# Fitting an antibody to an Enterobacter repeat protein

The binder covers a patch of helices and connecting loops where tyrosines lie among acidic and polar side chains. This surface belongs to the target, a tetratricopeptide repeat protein from Enterobacter cloacae, and the binder is an antibody Fv. All structures and binding effects here are computed, not measured, and may be mistaken.

Target: MRLLFFLFIISATSCVSQPTNIDLATETNADDLYTIANMYSSGFGAPKDIGTAFKLYEKAARLGNVDAQLAVGDFYYDGTEVQRSYSKARYWYEKSARGGNAISQSNLGYMYLNGEGVSVDNKPARFWFELAVKQGDPAAECFFGV

Starting binder: VH: EVQLQESGAELMKPGASVKISCKATGYTFTSYWIEWIKQRPGHSLEWIGEINPKNGETYYNEKVKGKVTFTADASSNTAYMQLSSLTSEDSAVYYCARWSPEEDYWGQGTTLTVSS VL: DIELTQSPATLSVTPGDSVSLSCRASQSVERRLHWYQQKSHESPRLLIKYADELASGIPSRFSGSGSGTDFTLSINSVETEDFGVYFCQQRFRLPRTFGGGTKLDIK

The two are predicted to dock like this:
Amino acid sequence: MRLLFFLFIISATSCVSQPTNIDLATETNADDLYTIANMYSSGFGAPKDIGTAFKLYEKAARLGNVDAQLAVGDFYYDGTEVQRSYSKARYWYEKSARGGNAISQSNLGYMYLNGEGVSVDNKPARFWFELAVKQGDPAAECFFGV
Amino acid sequence: EVQLQESGAELMKPGASVKISCKATGYTFTSYWIEWIKQRPGHSLEWIGEINPKNGETYYNEKVKGKVTFTADASSNTAYMQLSSLTSEDSAVYYCARWSPEEDYWGQGTTLTVSS
Amino acid sequence: DIELTQSPATLSVTPGDSVSLSCRASQSVERRLHWYQQKSHESPRLLIKYADELASGIPSRFSGSGSGTDFTLSINSVETEDFGVYFCQQRFRLPRTFGGGTKLDIK
Repeated sequence: MRLLFFLFIISATSCVSQPTNIDLATETNADDLYTIANMYSSGFGAPKDIGTAFKLYEKAARLGNVDAQLAVGDFYYDGTEVQRSYSKARYWYEKSARGGNAISQSNLGYMYLNGEGVSVDNKPARFWFELAVKQGDPAAECFFGV
Repeated sequence: EVQLQESGAELMKPGASVKISCKATGYTFTSYWIEWIKQRPGHSLEWIGEINPKNGETYYNEKVKGKVTFTADASSNTAYMQLSSLTSEDSAVYYCARWSPEEDYWGQGTTLTVSS
Repeated sequence: DIELTQSPATLSVTPGDSVSLSCRASQSVERRLHWYQQKSHESPRLLIKYADELASGIPSRFSGSGSGTDFTLSINSVETEDFGVYFCQQRFRLPRTFGGGTKLDIK
């Protein structure tokens, strides 16, 4: 999916209207769903609607989009649109982390350090932080005292 | 209207145990975590921990390990905090609170005094 | 534990003055920093959530800013009902922690 109207149509135009050419119920491209979710989350290119953004992030996450998996993890971590659940946040962060997302790797490391949804365990914490530090993540570098 | 109503003030002796209640009205009790916060006179607020009334899941501040136990009774919409082996350092006002990204609600506080 | 340091400890002002209160975190809390007001013998009241979002029912003279480790609560034209203690709280990591508070006193 591309921004429907952003650059080709809107060189002089407002973009407050929802795109009408994408059936969100049947869309199966995870990256397109993630992009649309970002539009609803930010209010850029669509009216801001966090509830719709969550539904789209969740669909993109189930279809394998690694950044959407991080986003869904954050919704459960904070309790935005869902009851807060560290165990569900950890589930989605782990999927995202195994997909290589450095932020999710650091988040998961901190969850093991702080006992968020798991017992405190420095061994898996170190494992995930080491992966994140290889990508230059500042939070992981802080953990190793660099 | 969401309300958290705490039990009344307690005067206790050292070594005793006390159970403070927090009755919730105006919302679905099992949909939100209940948090507990301590405030000693002249001190800042201290997060004690939280309980999920839906499934009984709890998190405790490590500083209160072995001191505090949370329970929740969905049939009465009431959360409880039990403090054991009371000392004068447990003298404080204790708040229950319900926090979400959308809204925050606090009980009126329960004053606990532990004196010999 | 993430430590929050508030400054100043006390701020004496005349109604009508504008003030800024500081909260500094020992490590990044991203934007999961919230501000509370507590008046004498009352429960804390949420003012600002997520660094800069005004809580429901809070007058627009209150505002927040910052991210990461440095945060500010601003009060434009202090009113007499604003005197009390102000706390910051982080909800980024367990345990949740509060700052030591800034007392806003009448001069």

Numbering is sequential along each chain. Binder residues are marked VH or VL, and unmarked residues are the target's. Each variant is made from the reference, the best design so far, and compared with it.

## 1. CDR-L2

What does VL Tyr50→Glu do to the starting design?

Result: It is predicted to impair binding severely, so the reference stays. VL Tyr50 only grazes Asp78, yet with glutamate the model finds no reliable binding position. Repulsion between the two acids is a plausible cause.

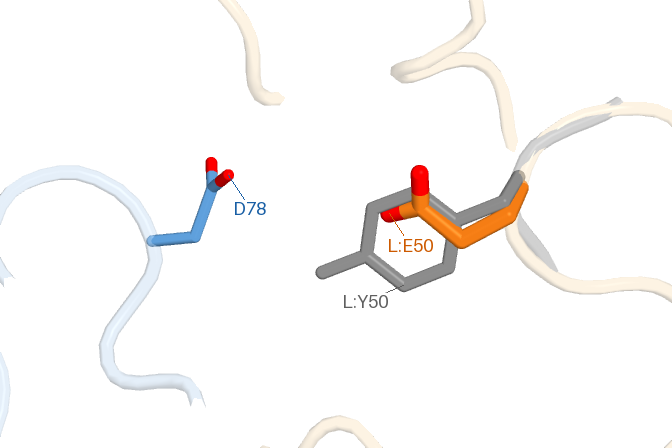
VL Tyr50→Glu near Asp78, overlaid on the earlier pose, with the old side chain gray, the new one orange and target residues blue. Only one of the repeated predictions is pictured each time, with dashes for its possible hydrogen bonds; a bond that most other predictions lack is treated as absent in the text.

## 2. CDR-L1 and CDR-L3

How do VL Arg32→Gln and VL Phe92→Met fare together?

Result: The variant is far less likely to bind, by the model, and is dropped. In the reference, VL Arg32 forms a salt bridge with Asp78, and the backbone of VL Phe92 hydrogen-bonds to Tyr77. The variant has no dependable pose. Neutral glutamine cannot keep the salt bridge, a likely cost, though neither substitution is isolated.

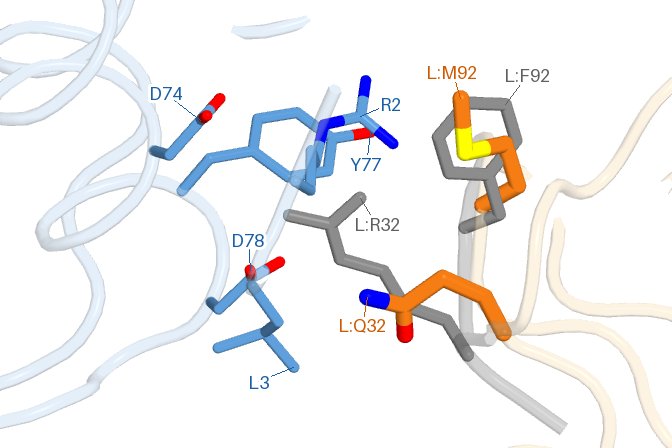
VL Arg32→Gln and VL Phe92→Met, with Arg2, Leu3, Asp74, Tyr77 and Asp78.

## 3. Three VL positions

What follows from VL Gln27→His, VL Arg91→Asn and VL Leu94→His?

Result: The trio is expected to enhance affinity and becomes the reference. VL His27 rests against Cys142, where the glutamine only brushed Tyr110. VL Asn91 lightly touches Tyr77 and removes a positive charge near Arg84. VL His94 keeps leucine's packing against Tyr86 and Glu116 and its backbone bond to Glu116, adding a hydrogen bond to Tyr86 and a backbone bond to Asn114. VH Trp33 and VH Glu50 also gain contacts with Tyr86. Any of these may contribute.

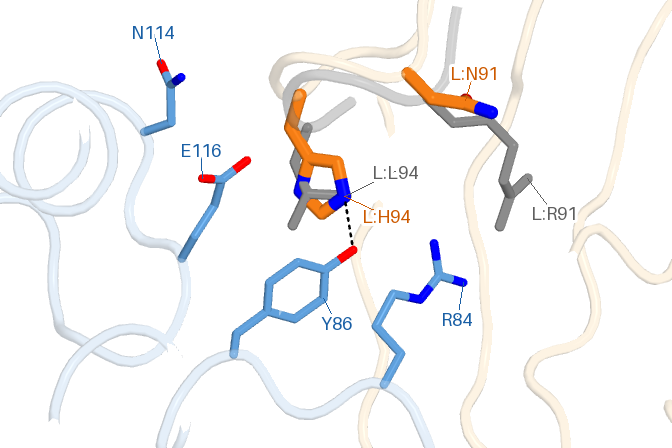
VL Leu94→His and VL Arg91→Asn, with Arg84, Tyr86, Asn114 and Glu116.

## 4. CDR-H2, CDR-L2 and CDR-L3

What happens with VH Tyr59→Val, VL Tyr50→Pro and VL Arg93→Thr?

Result: Predicted binding is greatly diminished, and the reference stands. VH Val59 still meets Tyr86 but lacks tyrosine's hydrogen bond to the Gly117 backbone. VL Pro50 loses the light touch on Asp78. VL Thr93 merely skims Asn114, whereas arginine bonded to Asn107 and lay against Tyr110. The binder shifts, gaining VH contacts at Arg84 and Tyr86 but pulling VH Pro101 off Asp78, Gly79 and Thr80. The blame cannot be apportioned.

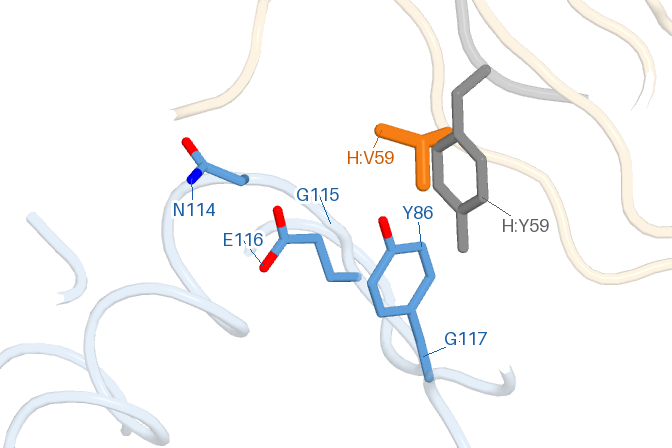
VH Tyr59→Val, with Tyr86, Asn114, Gly115, Glu116 and Gly117.

## 5. CDR-L3

What is the effect of VL His94→Gly?

Result: This substitution is expected to reduce affinity, so histidine stays. Of its contacts, glycine retains only the backbone bond to Glu116. VH Trp33 and VH Glu50 also lose contacts with Tyr86, and VL His27 leaves Cys142. The imidazole ring, able both to pack and to hydrogen-bond, seems to support the surrounding interface.

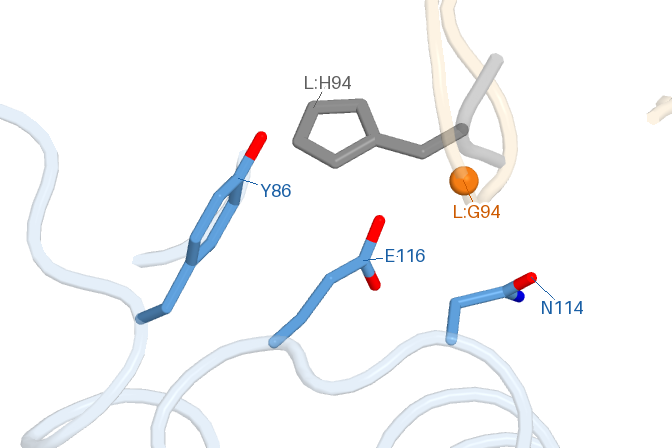
VL His94→Gly, with Tyr86, Asn114 and Glu116.

## 6. Both CDR1 loops

How does the model rate VH Ser31→Lys with VL Glu30→Arg?

Result: The pair is predicted to boost binding and is carried forward. VH position 31 scarcely reaches Gln83 with either side chain. VL Glu30 only grazed Ile103 and Asn107, but arginine lies against Ile103 and forms a salt bridge with Asp137. Packing appears elsewhere at Tyr77, Asp78 and Tyr86, while VL Arg93 loses its bond to Asn107. The charge reversal is the likelier contributor, though it is not tested alone.

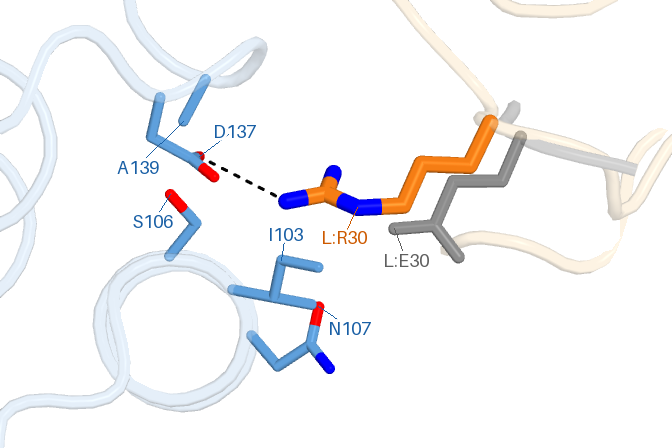
VL Glu30→Arg, with Ile103, Ser106, Asn107, Asp137 and Ala139.

## 7. CDR-H1

What does VH Ile34→Met change?

Result: Expected affinity is about the same, and the reference is kept. Neither hydrophobic side chain makes lasting contact with the target. Contacts elsewhere with Gln83, Asn114 and Glu116 lapse without evident cost.

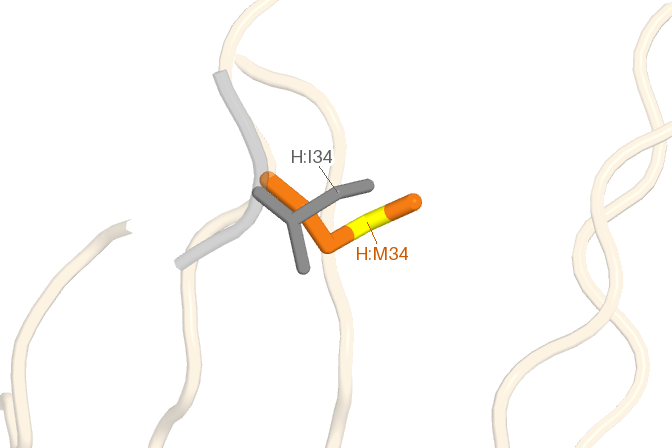
VH Ile34→Met, with no target residue close enough to draw.

## 8. Two CDR-L3 positions

How do VL His94→Ser and VL Arg96→Leu compare with the reference?

Result: They are far inferior by the score and are discarded. VL Ser94 gives up histidine's packing and hydrogen bonds, just brushing Asn114 and Glu116. VL Arg96 bonded to Tyr77 and Tyr86 and paired with Glu116, whereas leucine holds no steady contact. The pose shifts, and other contacts with both tyrosines vanish. Stripping two neighbouring anchors probably explains the large predicted loss.

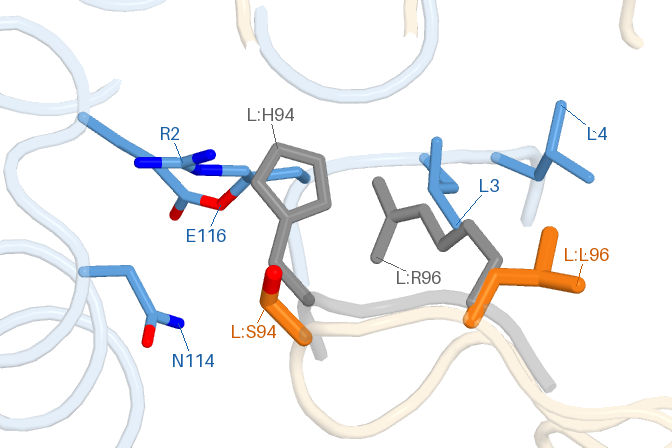
VL His94→Ser and VL Arg96→Leu, the earlier binder overlaid on the new pose, with Arg2, Leu3, Leu4, Asn114 and Glu116.

## 9. CDR-L1 and CDR-L3

What comes of VL Arg30→Leu with VL Phe92→Met?

Result: The model makes this variant less likely to bind, so the reference holds. VL Leu30 cannot pair with Asp137 and hardly reaches Ile103. VL Met92 loses phenylalanine's packing against Tyr110 and the backbone bond to Tyr77. VL Arg32 gains a hydrogen bond to Tyr93, apparently too little compensation. Either substitution could be responsible.

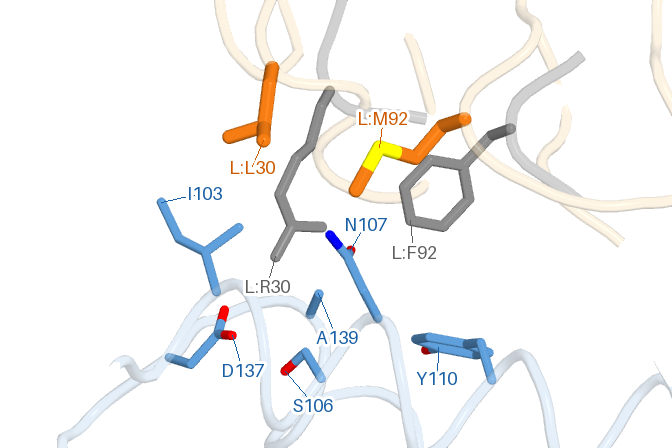
VL Arg30→Leu and VL Phe92→Met, with Ile103, Asn107, Tyr110 and Asp137.

## 10. CDR-H2

Where does VH Lys54→Thr leave the design?

Result: Predicted binding is essentially unchanged, and lysine stays. Lysine leans against Gln83, while threonine hydrogen-bonds to it. The two interactions seem to be worth about the same.

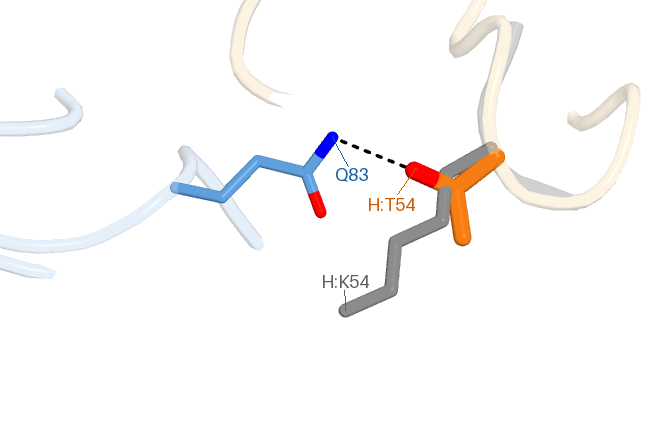
VH Lys54→Thr, with Gln83.

## 11. CDR-L3

What about VL Arg96→Pro?

Result: It is predicted to impair binding and is not kept. Proline makes no lasting target contact, forfeiting the bonds to Tyr77, Tyr86 and Glu116. VH Glu50 also stops packing against Tyr86, and VL His94 loses its backbone bond to Asn114. Arginine's polar contacts appear to outweigh any repulsion from nearby Arg84, although proline may also strain the loop.

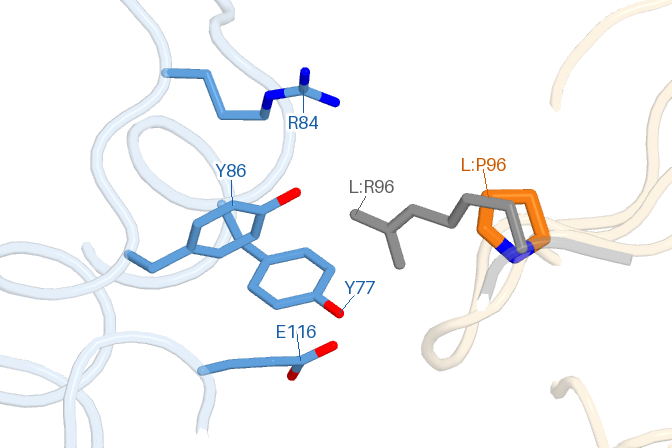
VL Arg96→Pro, with Tyr77, Arg84, Tyr86 and Glu116.

## 12. CDR-L1

How does VL Ser28→Pro fare?

Result: The variant is level by the score, leaving the reference in place. Serine grazes Glu141, while proline nestles against Ala139 and Cys142. Extra packing at this edge brings no clear predicted benefit.

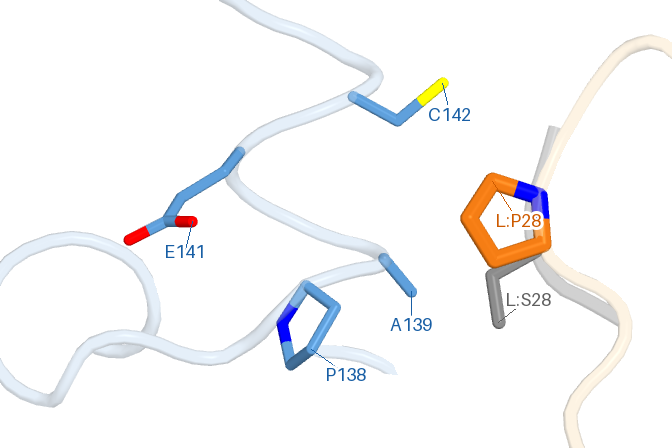
VL Ser28→Pro, with Pro138, Ala139, Glu141 and Cys142.

## 13. CDR-L3

What does VL Phe92→Ser do?

Result: Serine is predicted to improve binding, giving a new reference. It keeps the backbone bond to Tyr77 but gives up packing against Tyr110. VL Arg32 gains a bond to Tyr93, while contacts elsewhere with Gln83, Glu116 and Tyr77 disappear. These contacts do not readily explain the gain, but the aromatic ring is evidently dispensable.

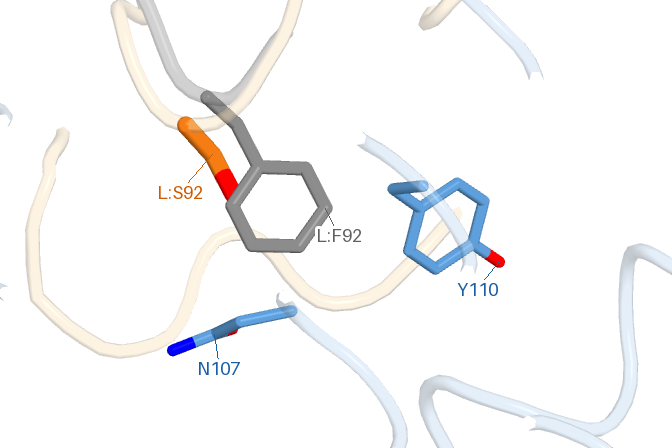
VL Phe92→Ser, with Asn107 and Tyr110.

## 14. CDR-H2 and CDR-L3

What is the outcome of VH Asn52→Val with VL Ser92→Thr?

Result: Expected affinity is sharply reduced, and the reference remains. There, VH Asn52 hydrogen-bonds to Gln83 and the VL Ser92 backbone to Tyr77, but the variant cannot be placed with confidence. Valine's side chain cannot hydrogen-bond, and threonine's branch may crowd the loop. Their effects are not separated.

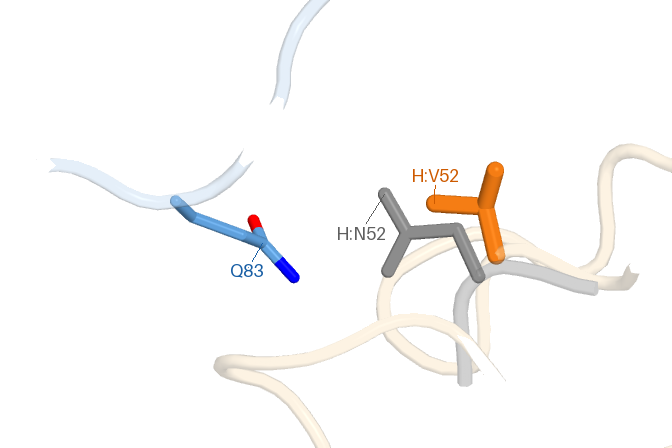
VH Asn52→Val near Gln83, overlaid on the earlier pose.

## The final design

Variant 13 is the best overall, with a confidently modelled interface and far better predicted binding than the start. It carries VH Ser31→Lys and VL Gln27→His, Glu30→Arg, Arg91→Asn, Phe92→Ser and Leu94→His.

Final binder: VH: EVQLQESGAELMKPGASVKISCKATGYTFTKYWIEWIKQRPGHSLEWIGEINPKNGETYYNEKVKGKVTFTADASSNTAYMQLSSLTSEDSAVYYCARWSPEEDYWGQGTTLTVSS VL: DIELTQSPATLSVTPGDSVSLSCRASHSVRRRLHWYQQKSHESPRLLIKYADELASGIPSRFSGSGSGTDFTLSINSVETEDFGVYFCQQNSRHPRTFGGGTKLDIK

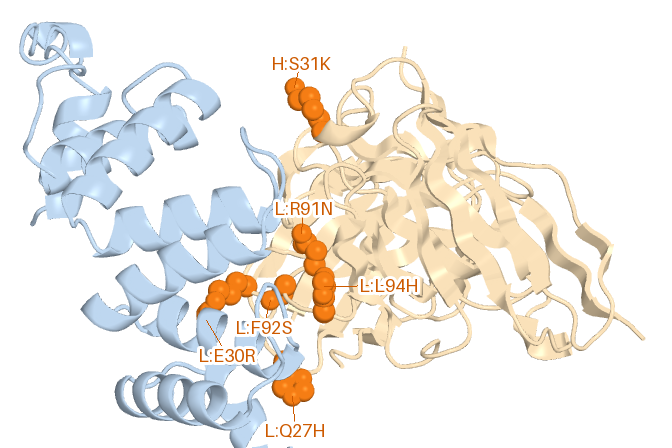
The final complex, with the target pale blue, the binder pale orange and side chains that differ from the start as orange spheres.

## What this target wants

The predictions favor polar side chains around Tyr86, with single substitutions giving the clearest support to VL His94 and VL Arg96. They also favor small, polar serine over phenylalanine at VL 92, whose backbone bonds to Tyr77.

Elsewhere the evidence comes from combined substitutions or modelled contacts. Charges largely complement the target: VL Arg30 meets Asp137, VL Arg32 meets Asp74 and Asp78, and VH Glu35 and VH Glu50 meet Arg84, while VL 91 is neutral. Aromatic VH Trp33 and VH Tyr59 pack against Tyr86, VH Asn52 bonds to Gln83, VL Arg93 lies along Tyr110, and VH Pro101 covers Asp78 to Thr80.

The predictions disfavor an acid at VL 50 beside Asp78, and side chains at VL 94 or VL 96 that abandon Tyr86. They are indifferent to the substitutions tried at VH 34, VH 54 and VL 28.